# Reading a Binder Interface on the YjcQ Protein

The target is the YjcQ protein from Eubacteriales; the sequence used here may be one domain of it. The binder is a minibinder of 77 residues.

Target sequence: MATDIKQQVLQAIYAEYQKELPNMGEITSKKLQIEEQIFLAALMKLQNEKLIQGVFWSPAETMDIRRVRVLNRDNLFLTKEGVQYMENHSG

Starting binder sequence: MTKEEILEELKEEAKKYADEGLKMANRLIMRAPKKAREVAIAAGDKKLGDKEHDEVIVEGQEIRDEVLKEAAEAANN

The predicted pose of the binder on its target:
Amino acid sequence: MATDIKQQVLQAIYAEYQKELPNMGEITSKKLQIEEQIFLAALMKLQNEKLIQGVFWSPAETMDIRRVRVLNRDNLFLTKEGVQYMENHSG
Amino acid sequence: MTKEEILEELKEEAKKYADEGLKMANRLIMRAPKKAREVAIAAGDKKLGDKEHDEVIVEGQEIRDEVLKEAAEAANN
């Protein structure tokens, strides 16, 4: 079983991207059976690496910066870099 | 088929489903980048396809916002 959560999340996003009518809302911690904070950290890492974009994170004012909170991800999309990455690792 | 033709088809489809809201509009705009890339690759120009993929996303979001705004204004009149 794969232990690379970032890769699992990216794979799920790529599979959704390949559909005729993608719905990135289907990519959730519950559906992937990944703990929520681990899932959100994977999304943040993917976005920091420019493989996805469109996730808006809540500002960390007085909160613990280790906790990740998403403000909005309705605009989540797989970038060309994300597509290229998955094409180079598929097969 | 060109990037501009793909975006025009997207705009017409987004108008057709505008009253279903933001989530449906977002799903529709996500079809265009894949299509633009695939058409360019089929024509032998992967570099153009990769470039147009991201361009179409940005332009599609602008179309989504315009269509939803127009639909909301029409619903209020």
């Amino acid at each position: 079983m794969a232990t690379d959560i970032k890769q699992q999340v990216l794979q799920a996003i790529y599979a959704e991207y390949q559909k005729e009518l993608p719905n990135m809302g289907e990519i959730t911690s519950k559906k992937l059976q990944i703990e929520e904070q681990i899932f959100l950290a994977a999304l943040m890492k993917l976005q920091n690496e420019k493989l996805i974009q469109g996730v808006f994170w809540s500002p960390a004012e007085t909160m613990d910066i280790r906790r990740v909170r998403v403000l909005n991800r309705d605009n989540l999309f797989l970038t060309k870099e994300g597509v290229q990455y998955m094409e180079n690792h598929s097969g | 088929m060109t990037k501009e033709e793909i975006l025009e088809e997207l705009k017409e489809e987004a108008k057709k489903y505008a009253d279903e809201g933001l989530k449906m509009a977002n799903r529709l705009i996500m079809r265009a980048p894949k299509k633009a890339r695939e058409v360019a690759i089929a024509a032998g120009d992967k570099k153009l396809g990769d470039k147009e993929h991201d361009e179409v996303i940005v332009e599609g979001q602008e179309i989504r916002d315009e269509v939803l705004k127009e639909a909301a204004e029409a619903a209020n009149n």

Every structure and every effect described below was computed with a structure prediction model, and none has been confirmed by experiment.

## The site and the starting contacts

The binder used two of its helices, helix 2 and helix 3, to cover two stretches of the target. The first ran from the target's Tyr17 to Met24, and the second from its Asp74 to Glu87. The surface was mixed. Tyr17, Leu21, Pro22, Phe77 and Val83 offered greasy or aromatic patches, while Glu20, Asp74, Lys80, Glu81 and Glu87 supplied charge around them.

In the starting model, the binder's Met30 sat against the target's Pro22 and Phe77, and binder Ile57 also touched Phe77. Binder Arg31 reached Glu20 and Leu21, and binder Arg37 formed a salt bridge with Glu87. On helix 3, binder Asp50, His53 and Asp54 lined up along the target's Tyr17, Thr79, Lys80, Val83 and Gln84. Each step below changed one or two binder residues in the current lead, which at first was this starting design.

## Helix 3, the N-terminus and the target's Lys80 region

Step 1 was Lys46Gln, near the start of helix 3. The lysine had only grazed the target's Gln84 and Glu87. The substitution made no clear difference to the modelled interaction, and the current lead stayed as it was. The glutamine had no steady contact with the target. The lost positive charge probably mattered little because the lysine had held so loosely.

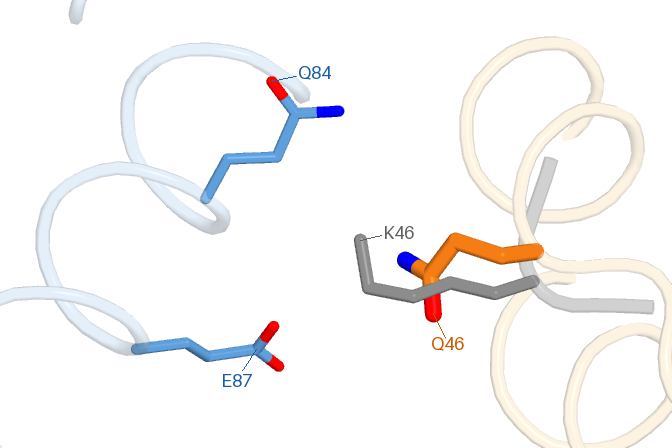
Close-up of Lys46Gln, with the old side chain in gray, the new one in orange and the target's Gln84 and Glu87 in blue. The close-ups each come from a single predicted structure, whose polar contacts are dashed; the text counts only contacts that most of the models share.

Step 2 was Thr2Ser, in the loop at the binder's N-terminus. The threonine had no steady contact with the target, and the change removed just one methyl group. The substitution was predicted to weaken binding, so it was not kept. The variant could not be placed reliably on the target, which leaves no new contacts to read. The earlier contacts do not explain the result.

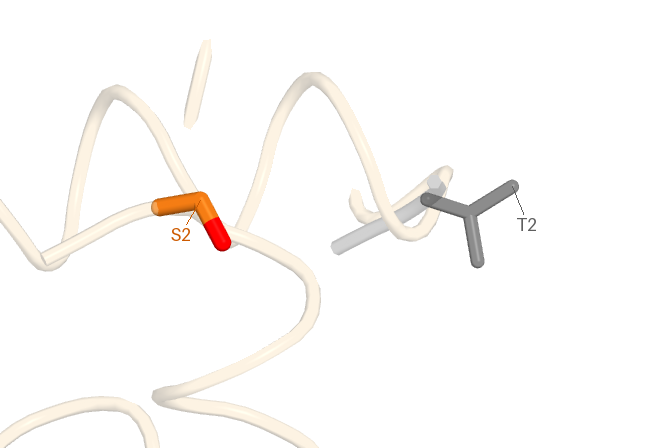
Close-up of Thr2Ser, with the variant laid onto the earlier design's pose.

Step 3 was Asp54His, in the middle of helix 3. The aspartate had touched the target's Lys80 and hydrogen-bonded to that residue's backbone, although it also sat near the like-charged Glu81. The modelled interaction became much weaker, and the lead was unchanged. No dependable pose came back for the histidine variant. A likely reason is the loss of a negative charge beside Lys80, which seems to have outweighed any relief from the nearby Glu81.

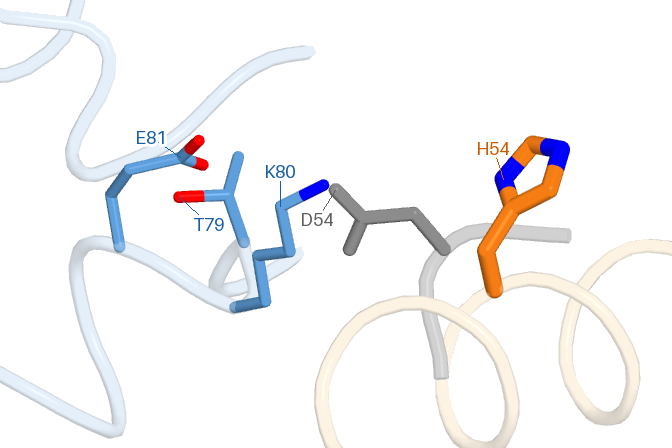
Close-up of Asp54His, laid onto the earlier design's pose, with the target's Thr79, Lys80 and Glu81.

## Between the target's Phe77 and Glu87

Step 4 joined two substitutions, Arg37Leu on helix 2 and Ile57Leu on helix 3. The arginine had touched the target's Val83 and held a salt bridge with Glu87, while the isoleucine had rested on Phe77. Together they were predicted to weaken binding severely, and neither was carried forward. The model again gave no pose worth reading. Leucine cannot replace arginine's charge opposite Glu87, which may be part of the cause, but the pair was never separated.

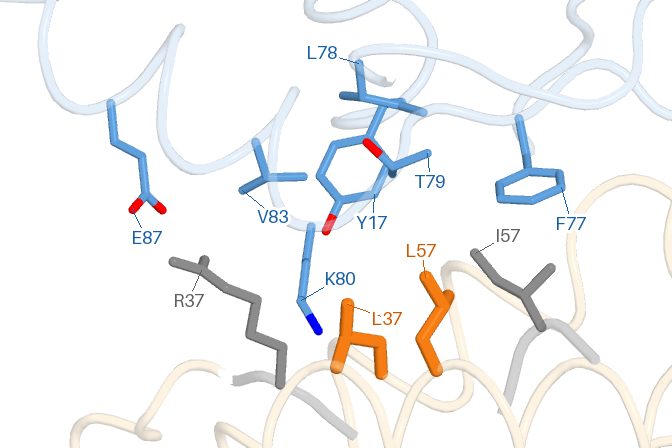
Close-up of Arg37Leu and Ile57Leu, laid onto the earlier design's pose, with target residues including Phe77, Val83 and Glu87.

## Around the target's Tyr17, and helix 1 behind it

Step 5 also paired two substitutions, Lys34Arg on helix 2 and Glu52Met on helix 3. The lysine had lain against the target's Tyr17 and Gln18 and hydrogen-bonded to the backbone of Gln18. The glutamate had no steady contact. The modelled interaction got stronger, and the double variant became the current lead. Arg34 still covered Tyr17 and Gln18, and now hydrogen-bonded to the backbones of Tyr17 and Lys19; Met52 touched nothing on the target. Arginine keeps the positive charge and offers more hydrogen-bonding groups than lysine, which may have helped, but the share owed to Met52 is unknown.

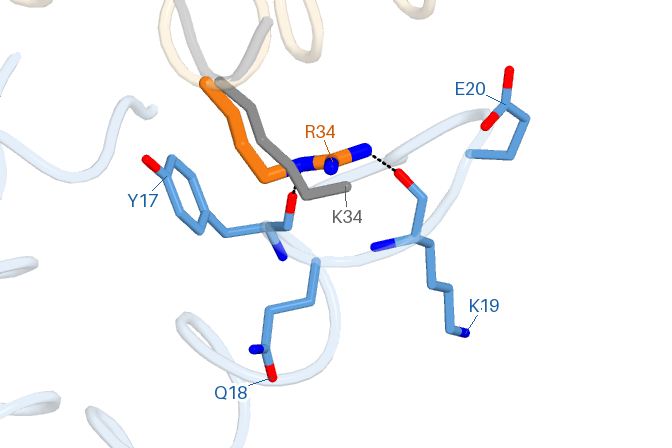
Close-up of Lys34Arg, with the target's Tyr17, Gln18, Lys19 and Glu20.

Step 6 was Ala14Leu, on helix 1. The alanine had no steady contact with the target. The substitution was predicted to strengthen binding, and it was carried forward into a new lead. Leu14 did not reach the target either. Elsewhere, binder Lys23 now touched Asp74 and binder Arg27 hydrogen-bonded to the backbone of Pro22, while binder Lys35 lost a salt bridge with Glu20. The larger greasy side chain may have steadied the binder itself, though the contacts cannot show this.

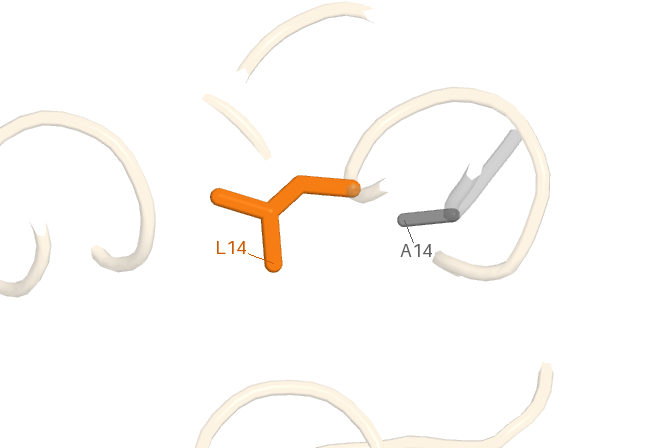
Close-up of Ala14Leu, on the binder's helix 1.

## The charged and polar rim: Asp74, Glu20 and Asn75

Step 7 was Lys23Met, at the beginning of helix 2. In the current lead, the lysine touched the target's Asp74, a pairing of opposite charges. The modelled interaction stayed at about the same strength, and the lead was retained. Met23 merely brushed the target's Asn23. The lysine's contact with Asp74 was probably too weak for its loss to register.

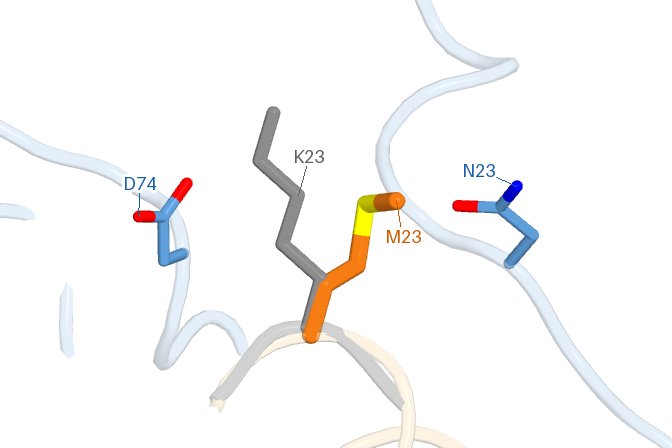
Close-up of Lys23Met, with the target's Asn23 and Asp74.

Step 8 was Arg31Tyr, on helix 2. The arginine had touched the target's Glu20 and Leu21 and hydrogen-bonded to the backbone of Glu20. The substitution was predicted to weaken binding by a large margin, and the lead did not change. Tyr31 kept only a marginal contact with Glu20, and binder Ile29 also lost its contact with Phe77. Tyrosine has the size to cover a surface but lacks the positive charge that suits Glu20, which is the likeliest reason.

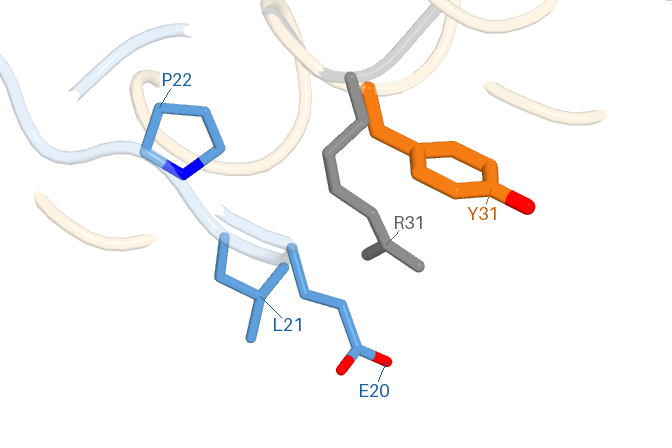
Close-up of Arg31Tyr, with the target's Glu20, Leu21 and Pro22.

Step 9 was Arg64Gln, toward the far end of helix 3. The arginine had hydrogen-bonded to the target's Asn75. The modelled interaction got weaker, so the arginine stayed in the lead. Gln64 kept only a slight touch on Asn75, and binder Asn26 lost its hydrogen bond to the backbone of Asp74. Glutamine is polar but shorter than arginine, and reach may have been what it lacked.

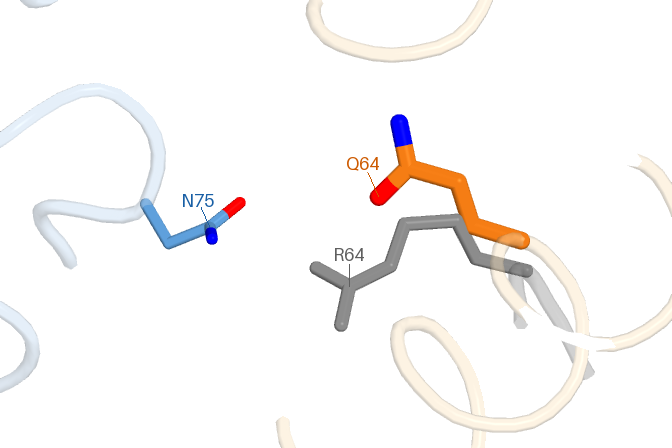
Close-up of Arg64Gln, with the target's Asn75.

## Helix 1, away from the target

Step 10 was Lys15Tyr, on helix 1. The lysine had no steady contact with the target. The modelled interaction was essentially unchanged, and the lead stood. Tyr15 made no steady contact either, so an aromatic ring probably had nothing on the target to work against here.

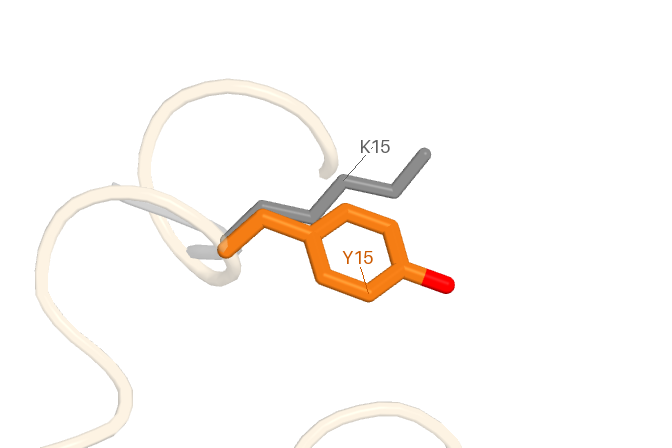
Close-up of Lys15Tyr, on the binder's helix 1.

Step 11 was Asp19Gly, near the end of the same helix. The aspartate, too, had no steady contact with the target. Predicted binding held level, and the substitution was not adopted. Gly19 left the target untouched, as expected for a residue with no side chain, and the lost charge appeared to have no partner across the interface.

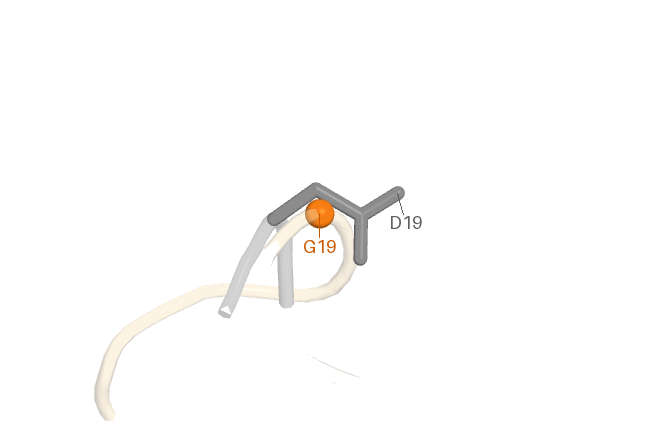
Close-up of Asp19Gly, on the binder's helix 1.

## The greasy patch under the binder's Met30

Step 12 was Met30Asp, at the center of helix 2. The methionine lay against three greasy target residues, Pro22, Met24 and Phe77. The substitution was predicted to weaken binding greatly, and the lead was kept. No reliable pose was found for the variant. A negative charge is poorly suited to a greasy patch, which probably accounts for the result.

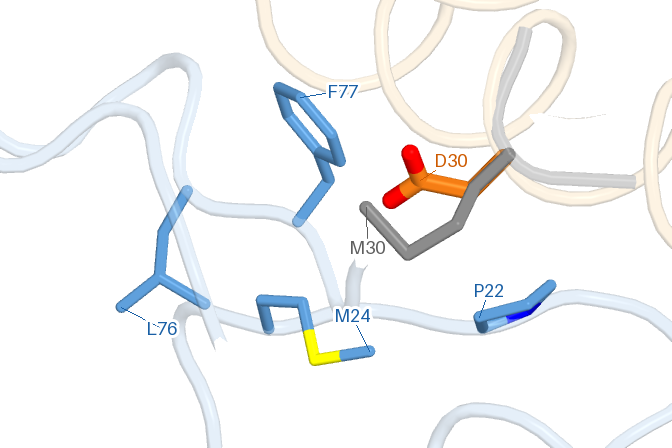
Close-up of Met30Asp, with the target's Pro22, Met24, Leu76 and Phe77.

Step 13 returned to the same position with Met30Val. The starting point was again methionine against the target's Pro22, Met24 and Phe77. This time the modelled interaction came out about even, and the methionine remained. Val30 touched the same three residues, even though binder Arg31 lost its contact with Glu20. Valine is smaller than methionine but still greasy, which seems to be what the patch asks for.

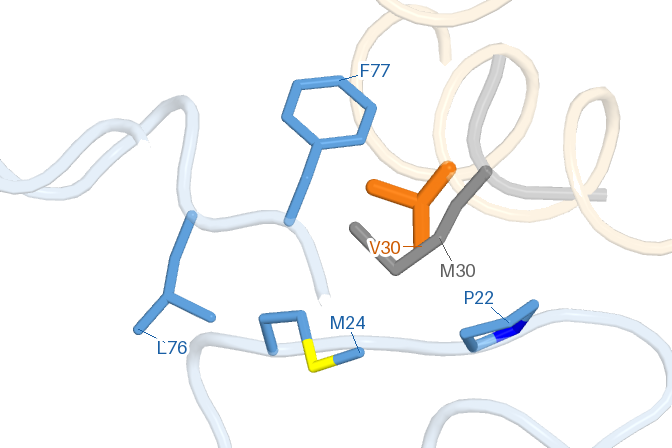
Close-up of Met30Val, with the target's Pro22, Met24, Leu76 and Phe77.

## From the end of helix 3 back to Asp74

Step 14 was Ala72Glu, near the end of helix 3. The alanine had no steady contact with the target. The modelled interaction showed no real change, and the lead was left alone. Glu72 found no partner on the target, so its added charge probably had nothing there to attract or repel.

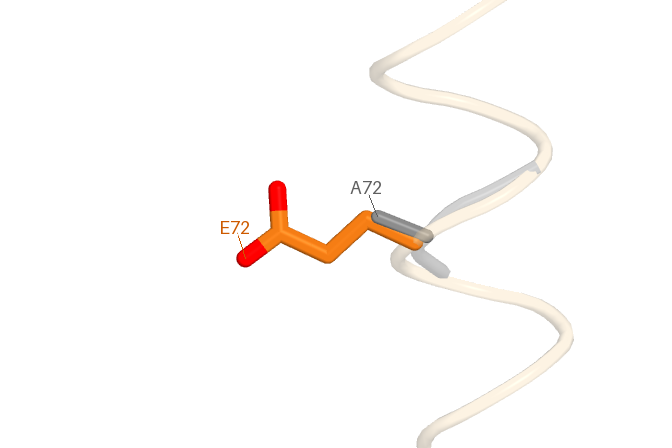
Close-up of Ala72Glu, near the end of the binder's helix 3.

Step 15 combined Leu28Tyr on helix 2 with Arg64Tyr on helix 3. The leucine had only skimmed the target's Leu21, while the arginine hydrogen-bonded to Asn75. Predicted binding was about the same, and neither substitution was carried forward. Tyr28 settled more firmly on Leu21, whereas Tyr64 had no steady contact. The larger ring at position 28 may have offset the loss at position 64, but the pair does not show this directly.

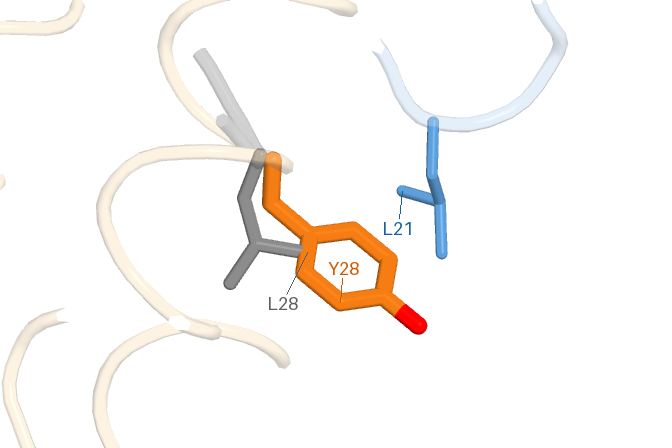
Close-up of Leu28Tyr, with the target's Leu21.

Step 16 paired Asp50His and Ile57Ala, both on helix 3. The aspartate had touched the target's Lys80 and Gln84, with a hydrogen bond to Gln84, and the isoleucine had rested on Phe77. The modelled interaction got weaker, and the lead stayed put. His50 kept all of those contacts, and Ala57 still touched Phe77. Alanine offers less greasy surface than isoleucine, and histidine lacks aspartate's firm negative charge near Lys80; either could have contributed.

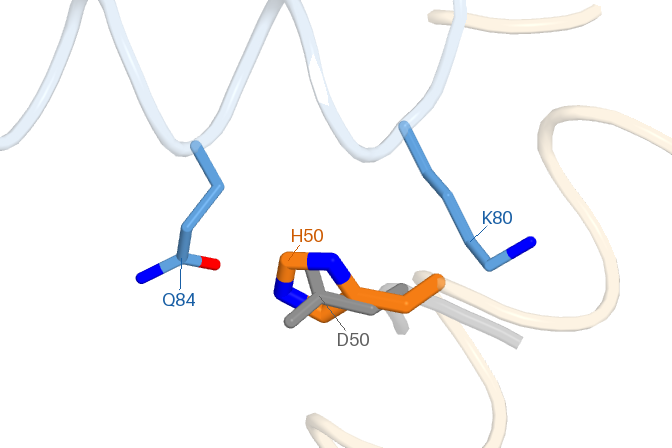
Close-up of Asp50His, with the target's Lys80 and Gln84.

Step 17 was Lys23Ser, a second visit to the beginning of helix 2. The lysine again started in contact with the target's Asp74. The substitution had no clear effect on predicted binding, and the lysine was retained. Ser23 made no steady contact. With methionine and serine both giving level results, the lysine's charge seems to add little here.

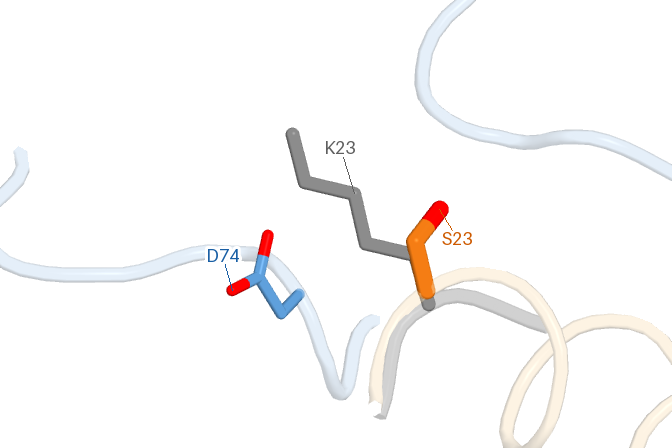
Close-up of Lys23Ser, with the target's Asp74.

## Inside helix 2, at Pro33

Step 18 was Pro33Ala, within helix 2. The proline had no steady contact with the target in the current lead. The modelled interaction became much stronger, and the variant took over as the lead. Ala33 did not touch the target itself. Nearby, binder Met30 gained contacts with Tyr17 and Leu78, while binder Arg31 lost its hydrogen bond to the backbone of Glu20. Proline fits poorly inside a helix and alanine fits well, so a better-formed helix 2 is a plausible reason.

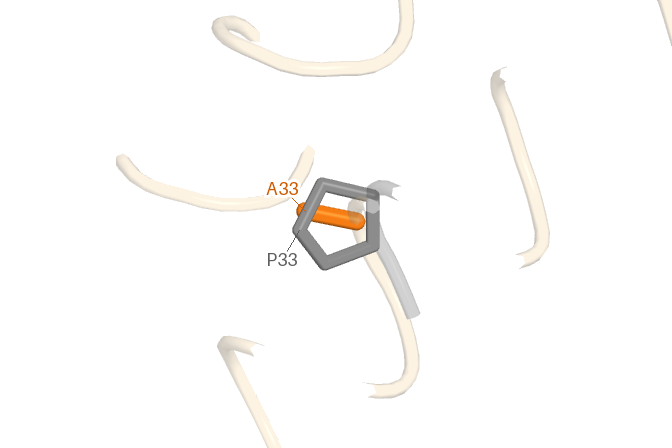
Close-up of Pro33Ala, within the binder's helix 2.

## The final design

The design from step 18 was the best overall, with predicted binding far stronger than at the start. It carried Ala14Leu, Pro33Ala, Lys34Arg and Glu52Met.

Final binder sequence: MTKEEILEELKEELKKYADEGLKMANRLIMRAARKAREVAIAAGDKKLGDKMHDEVIVEGQEIRDEVLKEAAEAANN

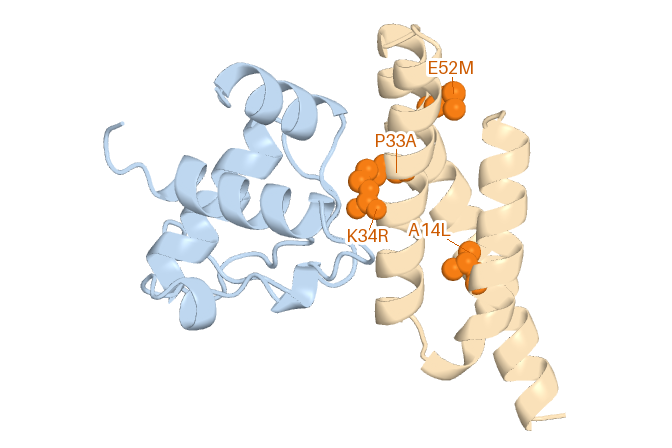
The whole final complex, with the target in pale blue, the binder in pale orange and the side chains that differ from the start as orange spheres.

## What this target wants from a binder

The predictions favor a binder that presses helix 2 and helix 3 against the target's Tyr17 to Met24 and Asp74 to Glu87 stretches. At the center, position 30 needs a greasy side chain facing Pro22, Met24 and Phe77. Methionine and valine were predicted to serve about equally, and aspartate is the choice to avoid. Position 57 also faces Phe77, and isoleucine was kept there, but its replacements were only tried alongside other changes.

Around that center, charge has to match. The predictions favor arginine at position 31, near Glu20, and aspartate at position 54, beside Lys80; tyrosine and histidine, respectively, were predicted to cost a great deal. Arginine at position 34 looks suited to the Tyr17 region, and arginine at position 37 to Glu87, though both were tested only in pairs. At position 64, arginine was favored over glutamine, yet tyrosine came out level when paired with Leu28Tyr, so that preference is less certain.

Not every contact deserves protection: lysine 23 could be replaced without a clear predicted loss. Nor is every useful change at the interface, since Ala14Leu and Pro33Ala improved the predictions without touching the target. The predictions therefore favor keeping proline out of the middle of helix 2, and giving the binder's own helices as much care as the residues that meet the target.